# Edits to a nanobody against an Aeromonas chemotaxis protein

The target is a chemotaxis protein from Aeromonas: MKIIAQILSGTDITTATKDRDGRKVTTGQVKLLTTDPSQIIDVAITEEQVTAGYHGMLKTIAGKGPTEFMVEYRNGSFGDDNGRHRQFNGFRLVDLPASVQNAKA

The starting binder is a nanobody, numbered sequentially along its chain: ELQLVESGGGLVQAGGSLTVSCAASGDVSSILNMGWSRQAPGKERELVAEIFVNGLPEYADTVKGRFTISRDNAKNTLYLQMNSLKPEDTAMYYCAAGSRRDGIPSRHWGQGTQVTVSG

The predicted pose of the binder on its target:
């Protein structure tokens, strides 16, 4: 779904590395300030998106005001990995905002 | 279709300097970032430095102040200037690019260039 939100600061984009069955996995998160109502939501950045550089591209629009974000809400849990990381509920980043794609001149 | 070719590796004495290069060709418009990673024998590959299109460079703590990453956008070429080299910097150095095409993220690697620091 599309939402109007902004990234207030580059510090609202973070990454974390976890050990997953002997493999290091890095994922990210961005905090978005929504409007109407005004609230902070946490949006996950997937491993594939982090390895492609999405988190760094999002930093280029931090502090630049509201833009349209493409997010999806995922609700579920699954596991087959030795009982680790079993459940999640939350927003995921679908793609980079168009404002990031157009700003790369 | 995105191709990365490293060059400039070699043997250098401790305390010396070396520049490695990475030429990108093909689908270069899809690139979001480029960077250097290294892998020493028996060790995991580690990120050394990266730079995003229109972004600031970022460095691993182990190379800050000694290494400088830069990119020539006109030539689609990434550089790593390595100064004050130590034997611990001995590794295969790999160029990498993160890209996005039609909303699909991907990662691309070069073949590597060997840097050996004798001390």
């Amino acid at each position: 779904m599309k939402i109007i939100a902004q990234i207030l600061s580059g510090t609202d984009i973070t990454t974390a590395t976890k050990d997953r069955d002997g493999r290091k996995v890095t994922t990210g998160q961005v905090k978005l300030l929504t409007t109407d109502p005004s609230q902070i939501i946490d949006v996950a950045i997937t491993e594939e998106q982090v390895t492609a550089g999405y988190h760094g591209m999002l930093k280029t629009i931090a502090g630049k005001g509201p833009t349209e974000f493409m997010v999806e809400y995922r609700n579920g849990s699954f596991g087959d990995d030795n009982g680790r990381h079993r459940q999640f509920n939350g927003f995921r980043l679908v793609d980079l905002p168009a404002s990031v794609q157009n700003a790369k001149a | 279709e995105l191709q990365l070719v490293e060059s400039g590796g070699g043997l250098v004495q401790a305390g010396g300097s070396l520049t490695v290069s990475c030429a990108a060709s093909g689908d270069v418009s899809s690139i979001l970032n480029m960077g250097w990673s290294r892998q020493a024998p028996g060790k995991e590959r580690e990120l050394v430095a990266e730079i995003f299109v229109n972004g600031l460079p970022e460095y691993a703590d182990t190379v800050k102040g000694r290494f400088t990453i830069s990119r020539d956008n006109a030539k689609n070429t990434l550089y790593l200037q390595m100064n004050s080299l130590k034997p611990e910097d001995t590794a295969m150095y790999y160029c990498a690019a993160g890209s996005r095409r039609d909303g699909i993220p991907s990662r691309h690697w070069g073949q590597g260039t060997q840097v050996t620091v004798s001390g």

All structures and binding outcomes here are computed predictions, not measurements.

## CDR1 and CDR3 near target T51 and A52

What would you expect if N33A and R107K were applied together to the starting binder?

Result: Expect stronger binding, probably. In CDR1, N33 grazes target A52 and G53, while the smaller alanine grazes only A52. In CDR3, K107 still rests against target T51 but lacks the arginine's hydrogen bond to its backbone in this model. These contacts do not explain the gain, and neither edit can be credited from this pair alone. The variant becomes the parent, the best design so far, on which further edits are made.

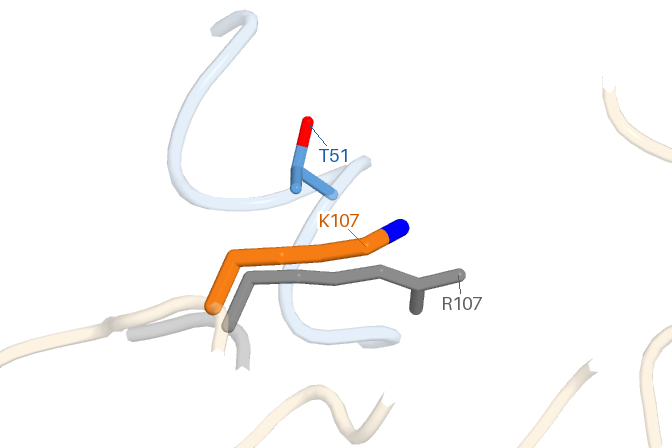
R107K beside target T51, with the old side chain in gray, the new one in orange and the target in blue. These views use one predicted model apiece and draw its polar contacts as dashes; some don't hold up in repeat predictions, and the text doesn't count them.

Would the binder bind better or worse after S99P?

Result: Far worse, by prediction. S99 in CDR3 makes only light contact with target A52, and with proline there the binder cannot be placed reliably on the target. Proline restricts the backbone and removes its amide hydrogen, so it may disturb the loop's shape. S99 stays.

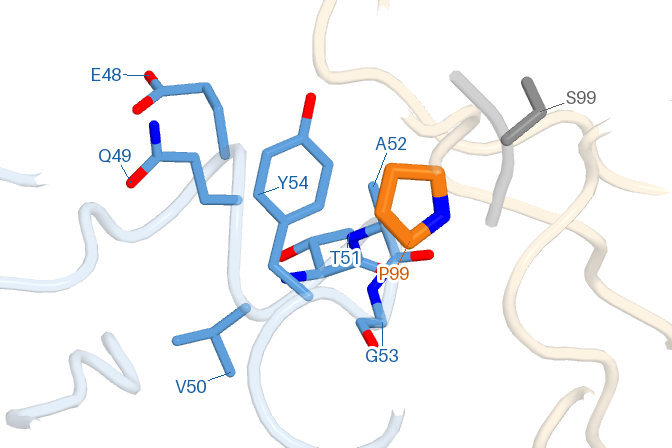
S99P, laid onto the parent's pose, near target residues E48 through Y54.

Does the G98F variant outperform the parent at binding?

Result: No, it is predicted to underperform by a wide margin. Binder G98 brushes target T51 and A52, whereas the phenylalanine variant has no dependable modelled position. There may be no room for a ring here, or CDR3 may need glycine's backbone freedom. G98 is kept.

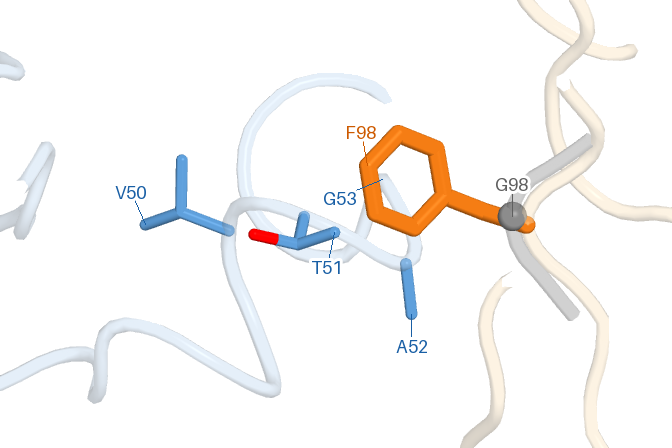
G98F, superimposed on the parent's pose, with target V50, T51, A52 and G53.

## CDR2 and the target helix around M57

What would you expect if V53A were applied to the parent?

Result: Expect binding to strengthen. Binder V53 lies against target M57 and K104, and alanine keeps only the M57 contact. Nearby, binder N54 trades simple packing against target T60 for hydrogen bonds to T60 and the backbone of G56, while binder L56 settles against target K59. The smaller side chain plausibly lets CDR2 sit where its neighbor can form these bonds. V53A is carried forward.

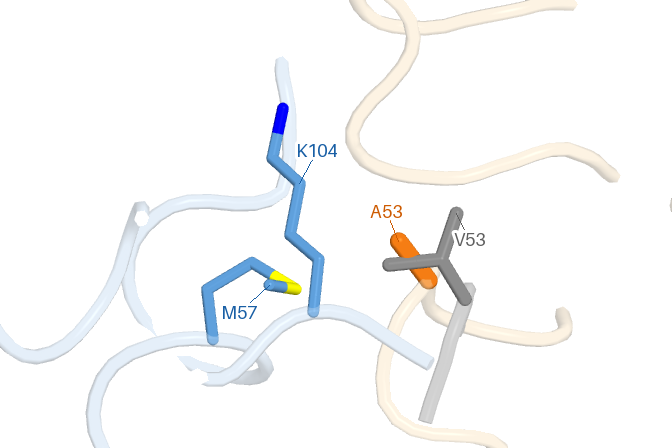
V53A with target M57 and K104.

Would the binder bind better or worse after F52S and A53M together?

Result: Worse, according to the prediction. The ring of binder F52 covers target G53, H55 and G56, while serine reaches only G56. Binder M53 still meets target M57, but binder N54 loses both its contact with M57 and its hydrogen bond to the G56 backbone. Lost aromatic surface, added bulk at position 53, or both could be responsible. Neither edit is kept.

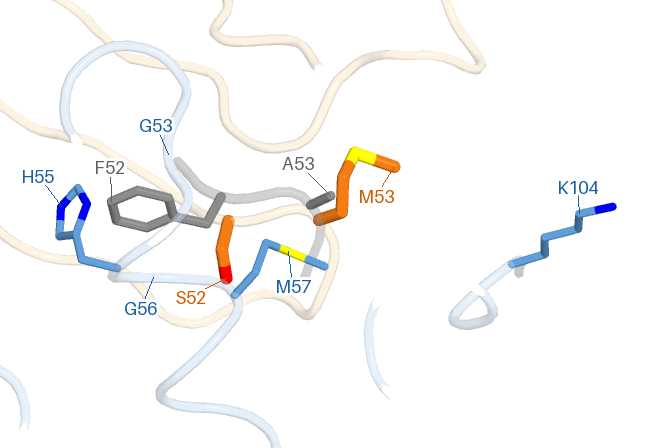
F52S and A53M with target G53, H55, G56, M57 and K104.

Does the L56E variant bind more strongly than the parent?

Result: No, its computed binding is weaker. Binder L56 leans on target K59. A glutamate might seem a natural partner for that lysine, yet E56 makes no lasting target contact. Binder N54 also loses its hydrogen bonds and its contact with target M57, and merely rests against T60. A nearby opposite charge does not guarantee a salt bridge, especially where water competes. L56 stays.

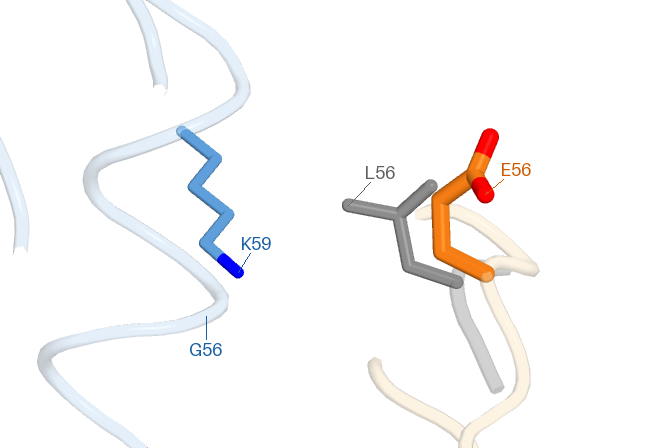
L56E with target G56 and K59.

What would you expect if the parent were given A53H?

Result: Expect weaker binding, likely. Histidine keeps the contact with target M57 and reaches K104, as valine did. However, binder N54 loses its hydrogen bond to the target G56 backbone and its packing against M57, and binder L32 loses contact with target A52. Valine, methionine and histidine at position 53 all coincide with a missing G56 bond, which suggests that bulk here displaces the neighboring asparagine. A53 remains.

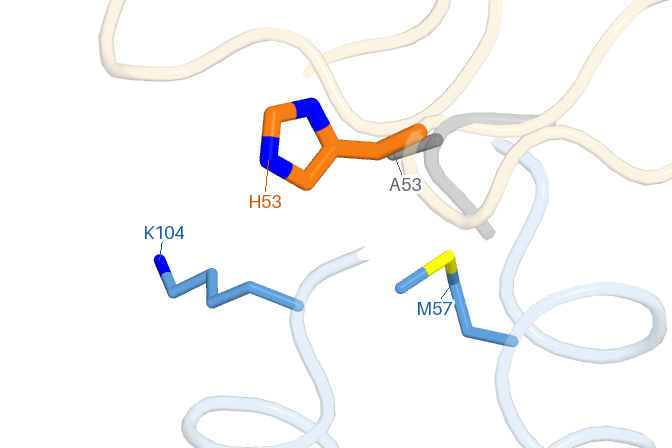
A53H with target M57 and K104.

Would the binder bind better or worse after P57I?

Result: Better, as modelled. Neither proline nor isoleucine at binder position 57 touches the target consistently, and binder L56 loses its contact with target K59, so the contacts do not account for the improvement. Replacing proline might relax the CDR2 backbone, though that is conjecture. P57I joins the parent.

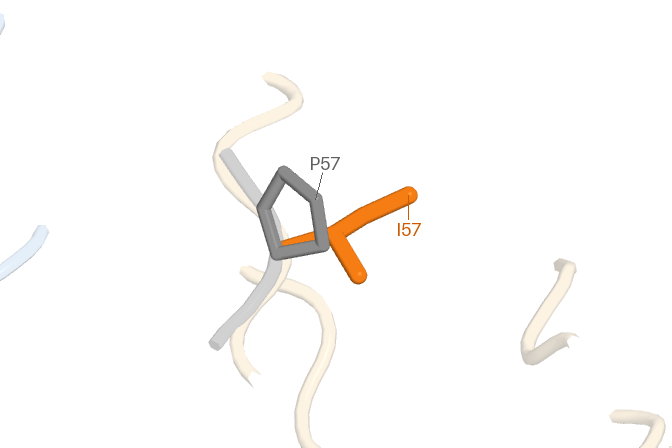
P57I, with no target residue close enough to be drawn.

Does the N54D variant outperform the parent at binding?

Result: No, its predicted binding is far weaker. Binder N54 hydrogen-bonds to target T60 and the G56 backbone and lies against M57. Aspartate is left with only packing against T60, and a renewed contact between binder L56 and target K59 does not compensate. The two side chains are similar in shape, but asparagine can donate hydrogen bonds and charged aspartate cannot. Losing that donor while bringing a charge into the interface is the likely cost. N54 is kept.

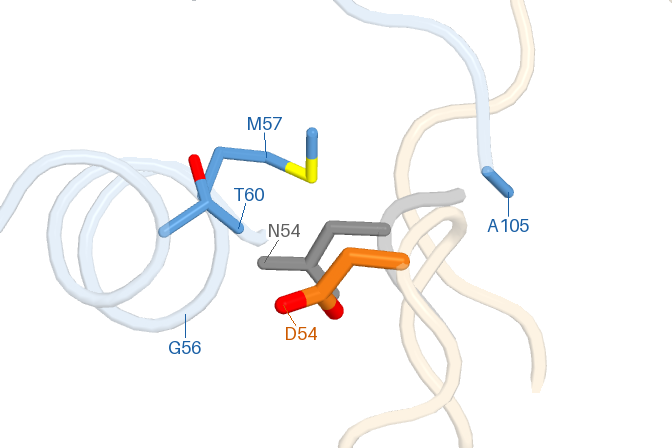
N54D with target G56, M57, T60 and A105.

What would you expect if N54W were applied instead?

Result: Expect weaker binding than the parent's. Tryptophan keeps a hydrogen bond to the target G56 backbone and spreads over M57, K59 and T60, while binder R100 gains contact with target L96. The hydrogen bond to T60 is gone, however. Tryptophan's ring NH can still act as a donor, which may be why it costs less than aspartate, but extra surface apparently cannot replace asparagine's polar fit. The parent is unchanged.

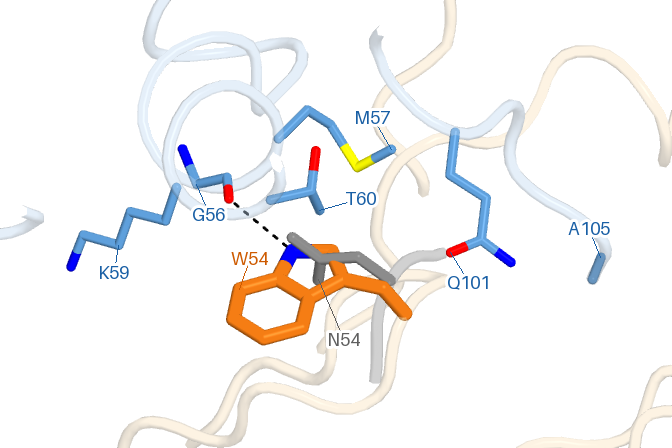
N54W with target residues including G56, M57, K59 and T60.

## CDR3 and target T51, Y54 and D95

Would the binder bind better or worse after G103R and P105Q together?

Result: Worse, the prediction says. Binder G103 only skims target Y54, V94 and D95, whereas arginine packs against D95 and forms a salt bridge with it. Binder Q105 keeps proline's contacts with target E48, Q49 and Y54, and adds contact with A52 and a hydrogen bond to Y54. The richer contacts do not explain the loss. Glycine and proline both shape loops, so replacing either may carry a conformational cost. Both edits are dropped.

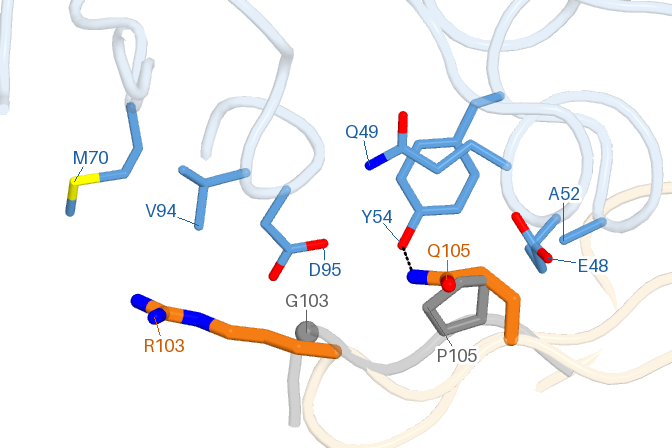
G103R and P105Q with target residues including E48, Q49, A52, Y54 and D95.

Does the K107R variant outperform the parent at binding?

Result: No, they are predicted to perform alike. In the current parent, binder K107 rests on target T51 and now also hydrogen-bonds to its backbone, and arginine does the same. Either long, basic side chain seems to serve. This hints that N33A mattered more in the earlier pair, although the background has since changed. K107 stays.

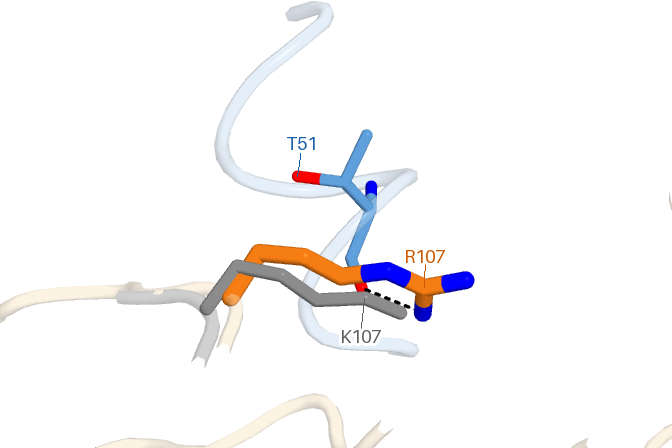
K107R with target T51.

What would you expect if R101K were applied to the binder?

Result: Expect roughly unchanged binding. Neither arginine nor lysine at binder position 101 holds a persistent contact with the target. The edit also preserves the positive charge, so there is probably little for the interface to register. R101 is retained.

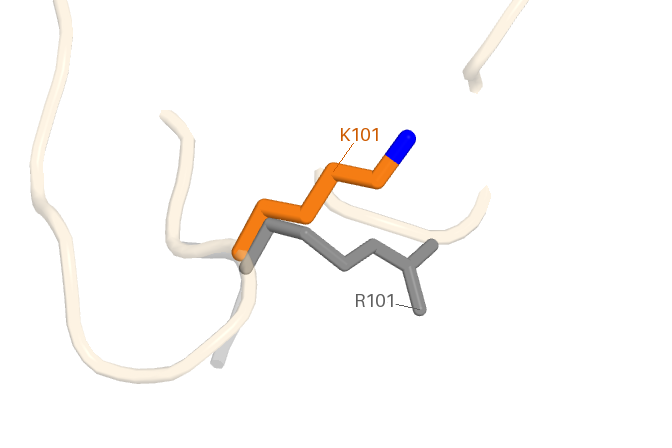
R101K, with no target residue near enough to show.

## The edges near target K59 and T51

Would the binder bind better or worse after E58D?

Result: Neither, it is expected to be similar. E58 in CDR2 forms a salt bridge with target K59 in the starting design but only grazes it in the parent, and the shorter aspartate has no stable contact. Elsewhere, binder E44 meets target K24, binder L56 meets target K59, and binder R100 hydrogen-bonds to target Q101, with no net predicted benefit. E58 stays.

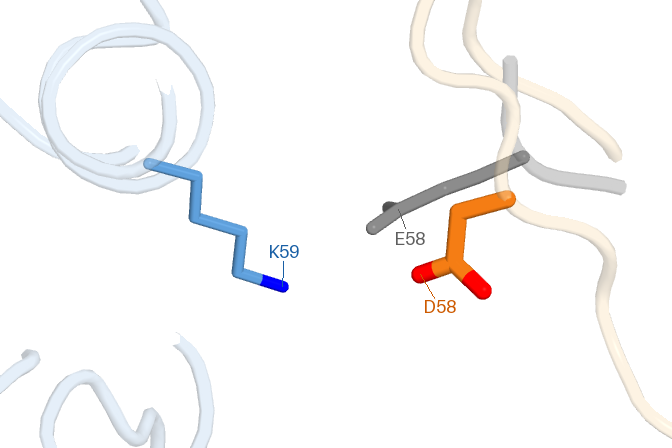
E58D with target K59.

Does a variant combining E58D and K107R outperform the parent?

Result: No, their computed binding is about the same. Binder D58 again gives up the faint contact with target K59, while binder R107 preserves the packing and backbone hydrogen bond at target T51. Two edits that are neutral separately remain neutral together, and neither is adopted.

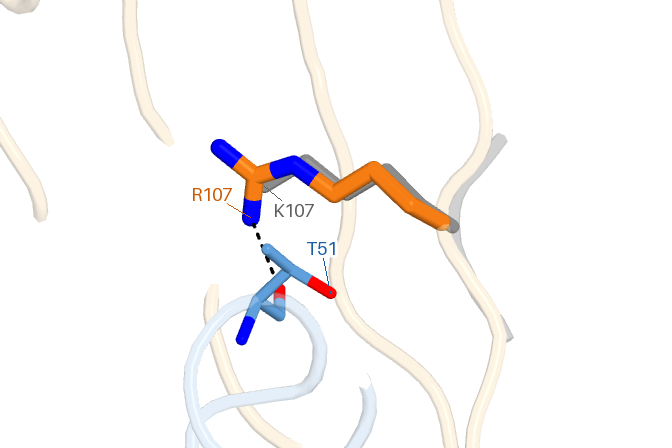
K107R in the combined variant, with target T51.

## CDR1 and CDR2 at target Y54, M57 and L96

What would you expect if L32N and A53S were applied together?

Result: Expect weaker binding, likely. Binder L32 sits in a hydrophobic patch formed by target Y54, M57 and L96. Asparagine gains a hydrogen bond to the target A52 backbone but keeps only M57 from that patch. Binder S53 trades alanine's packing against target M57 for glancing contacts with M57, K104 and A105. Both edits bring polar groups to a largely nonpolar surface, a plausible cost that cannot be assigned to either alone. The parent stands.

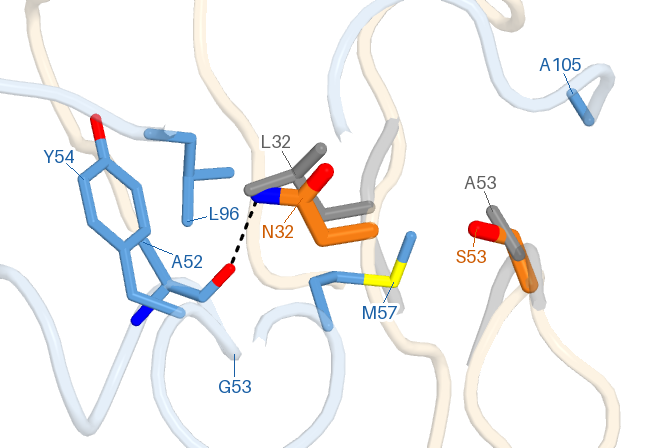
L32N and A53S with target residues including A52, Y54, M57, L96 and A105.

## The whole interface

The best design carries N33A, V53A, P57I and R107K. It is predicted to bind far better than the start, and its interface is modelled with confidence.

Its sequence is: ELQLVESGGGLVQAGGSLTVSCAASGDVSSILAMGWSRQAPGKERELVAEIFANGLIEYADTVKGRFTISRDNAKNTLYLQMNSLKPEDTAMYYCAAGSRRDGIPSKHWGQGTQVTVSG

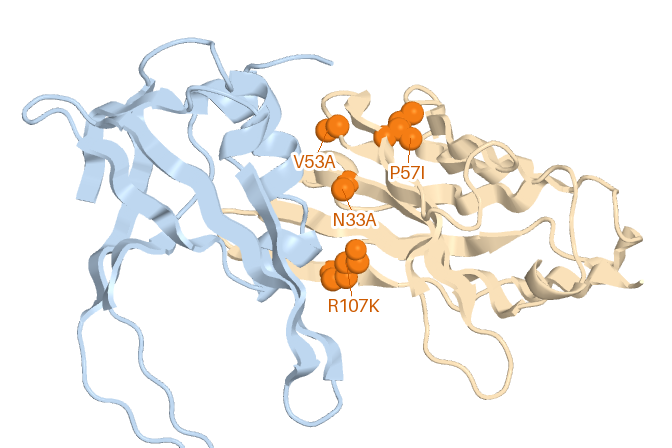
The whole final complex, with the target in pale blue, the binder in pale orange and the side chains that differ from the start as orange spheres.

In CDR1 and CDR2, the predictions favor nonpolar packing around a precise polar contact. Binder L32 covers target Y54, M57 and L96, and the aromatic binder F52 lies across target G53, H55 and G56, although both are tested only in paired edits. The clearest preferences are a small alanine at binder position 53, against target M57, and an asparagine at 54 that hydrogen-bonds to target T60 and the G56 backbone. In the same loop, leucine is favored over glutamate at 56, and isoleucine over proline at 57.

In CDR3, the favored design keeps R100, whose positive charge pairs with target D95 while its chain lies against Y54 and Q101, though no variant tests its replacement. Binder P105 fits against target E48, Q49 and Y54, and either lysine or arginine at binder position 107 serves at target T51. Charge-preserving edits at binder positions 58 and 101 make little predicted difference.

The predictions argue most strongly against phenylalanine at binder position 98, proline at 99 and aspartate at 54. They also disfavor bulk at 53 or 54, polar residues at 32 and 53 together, and the joint replacement of G103 and P105 with long polar side chains, even when such edits add contacts.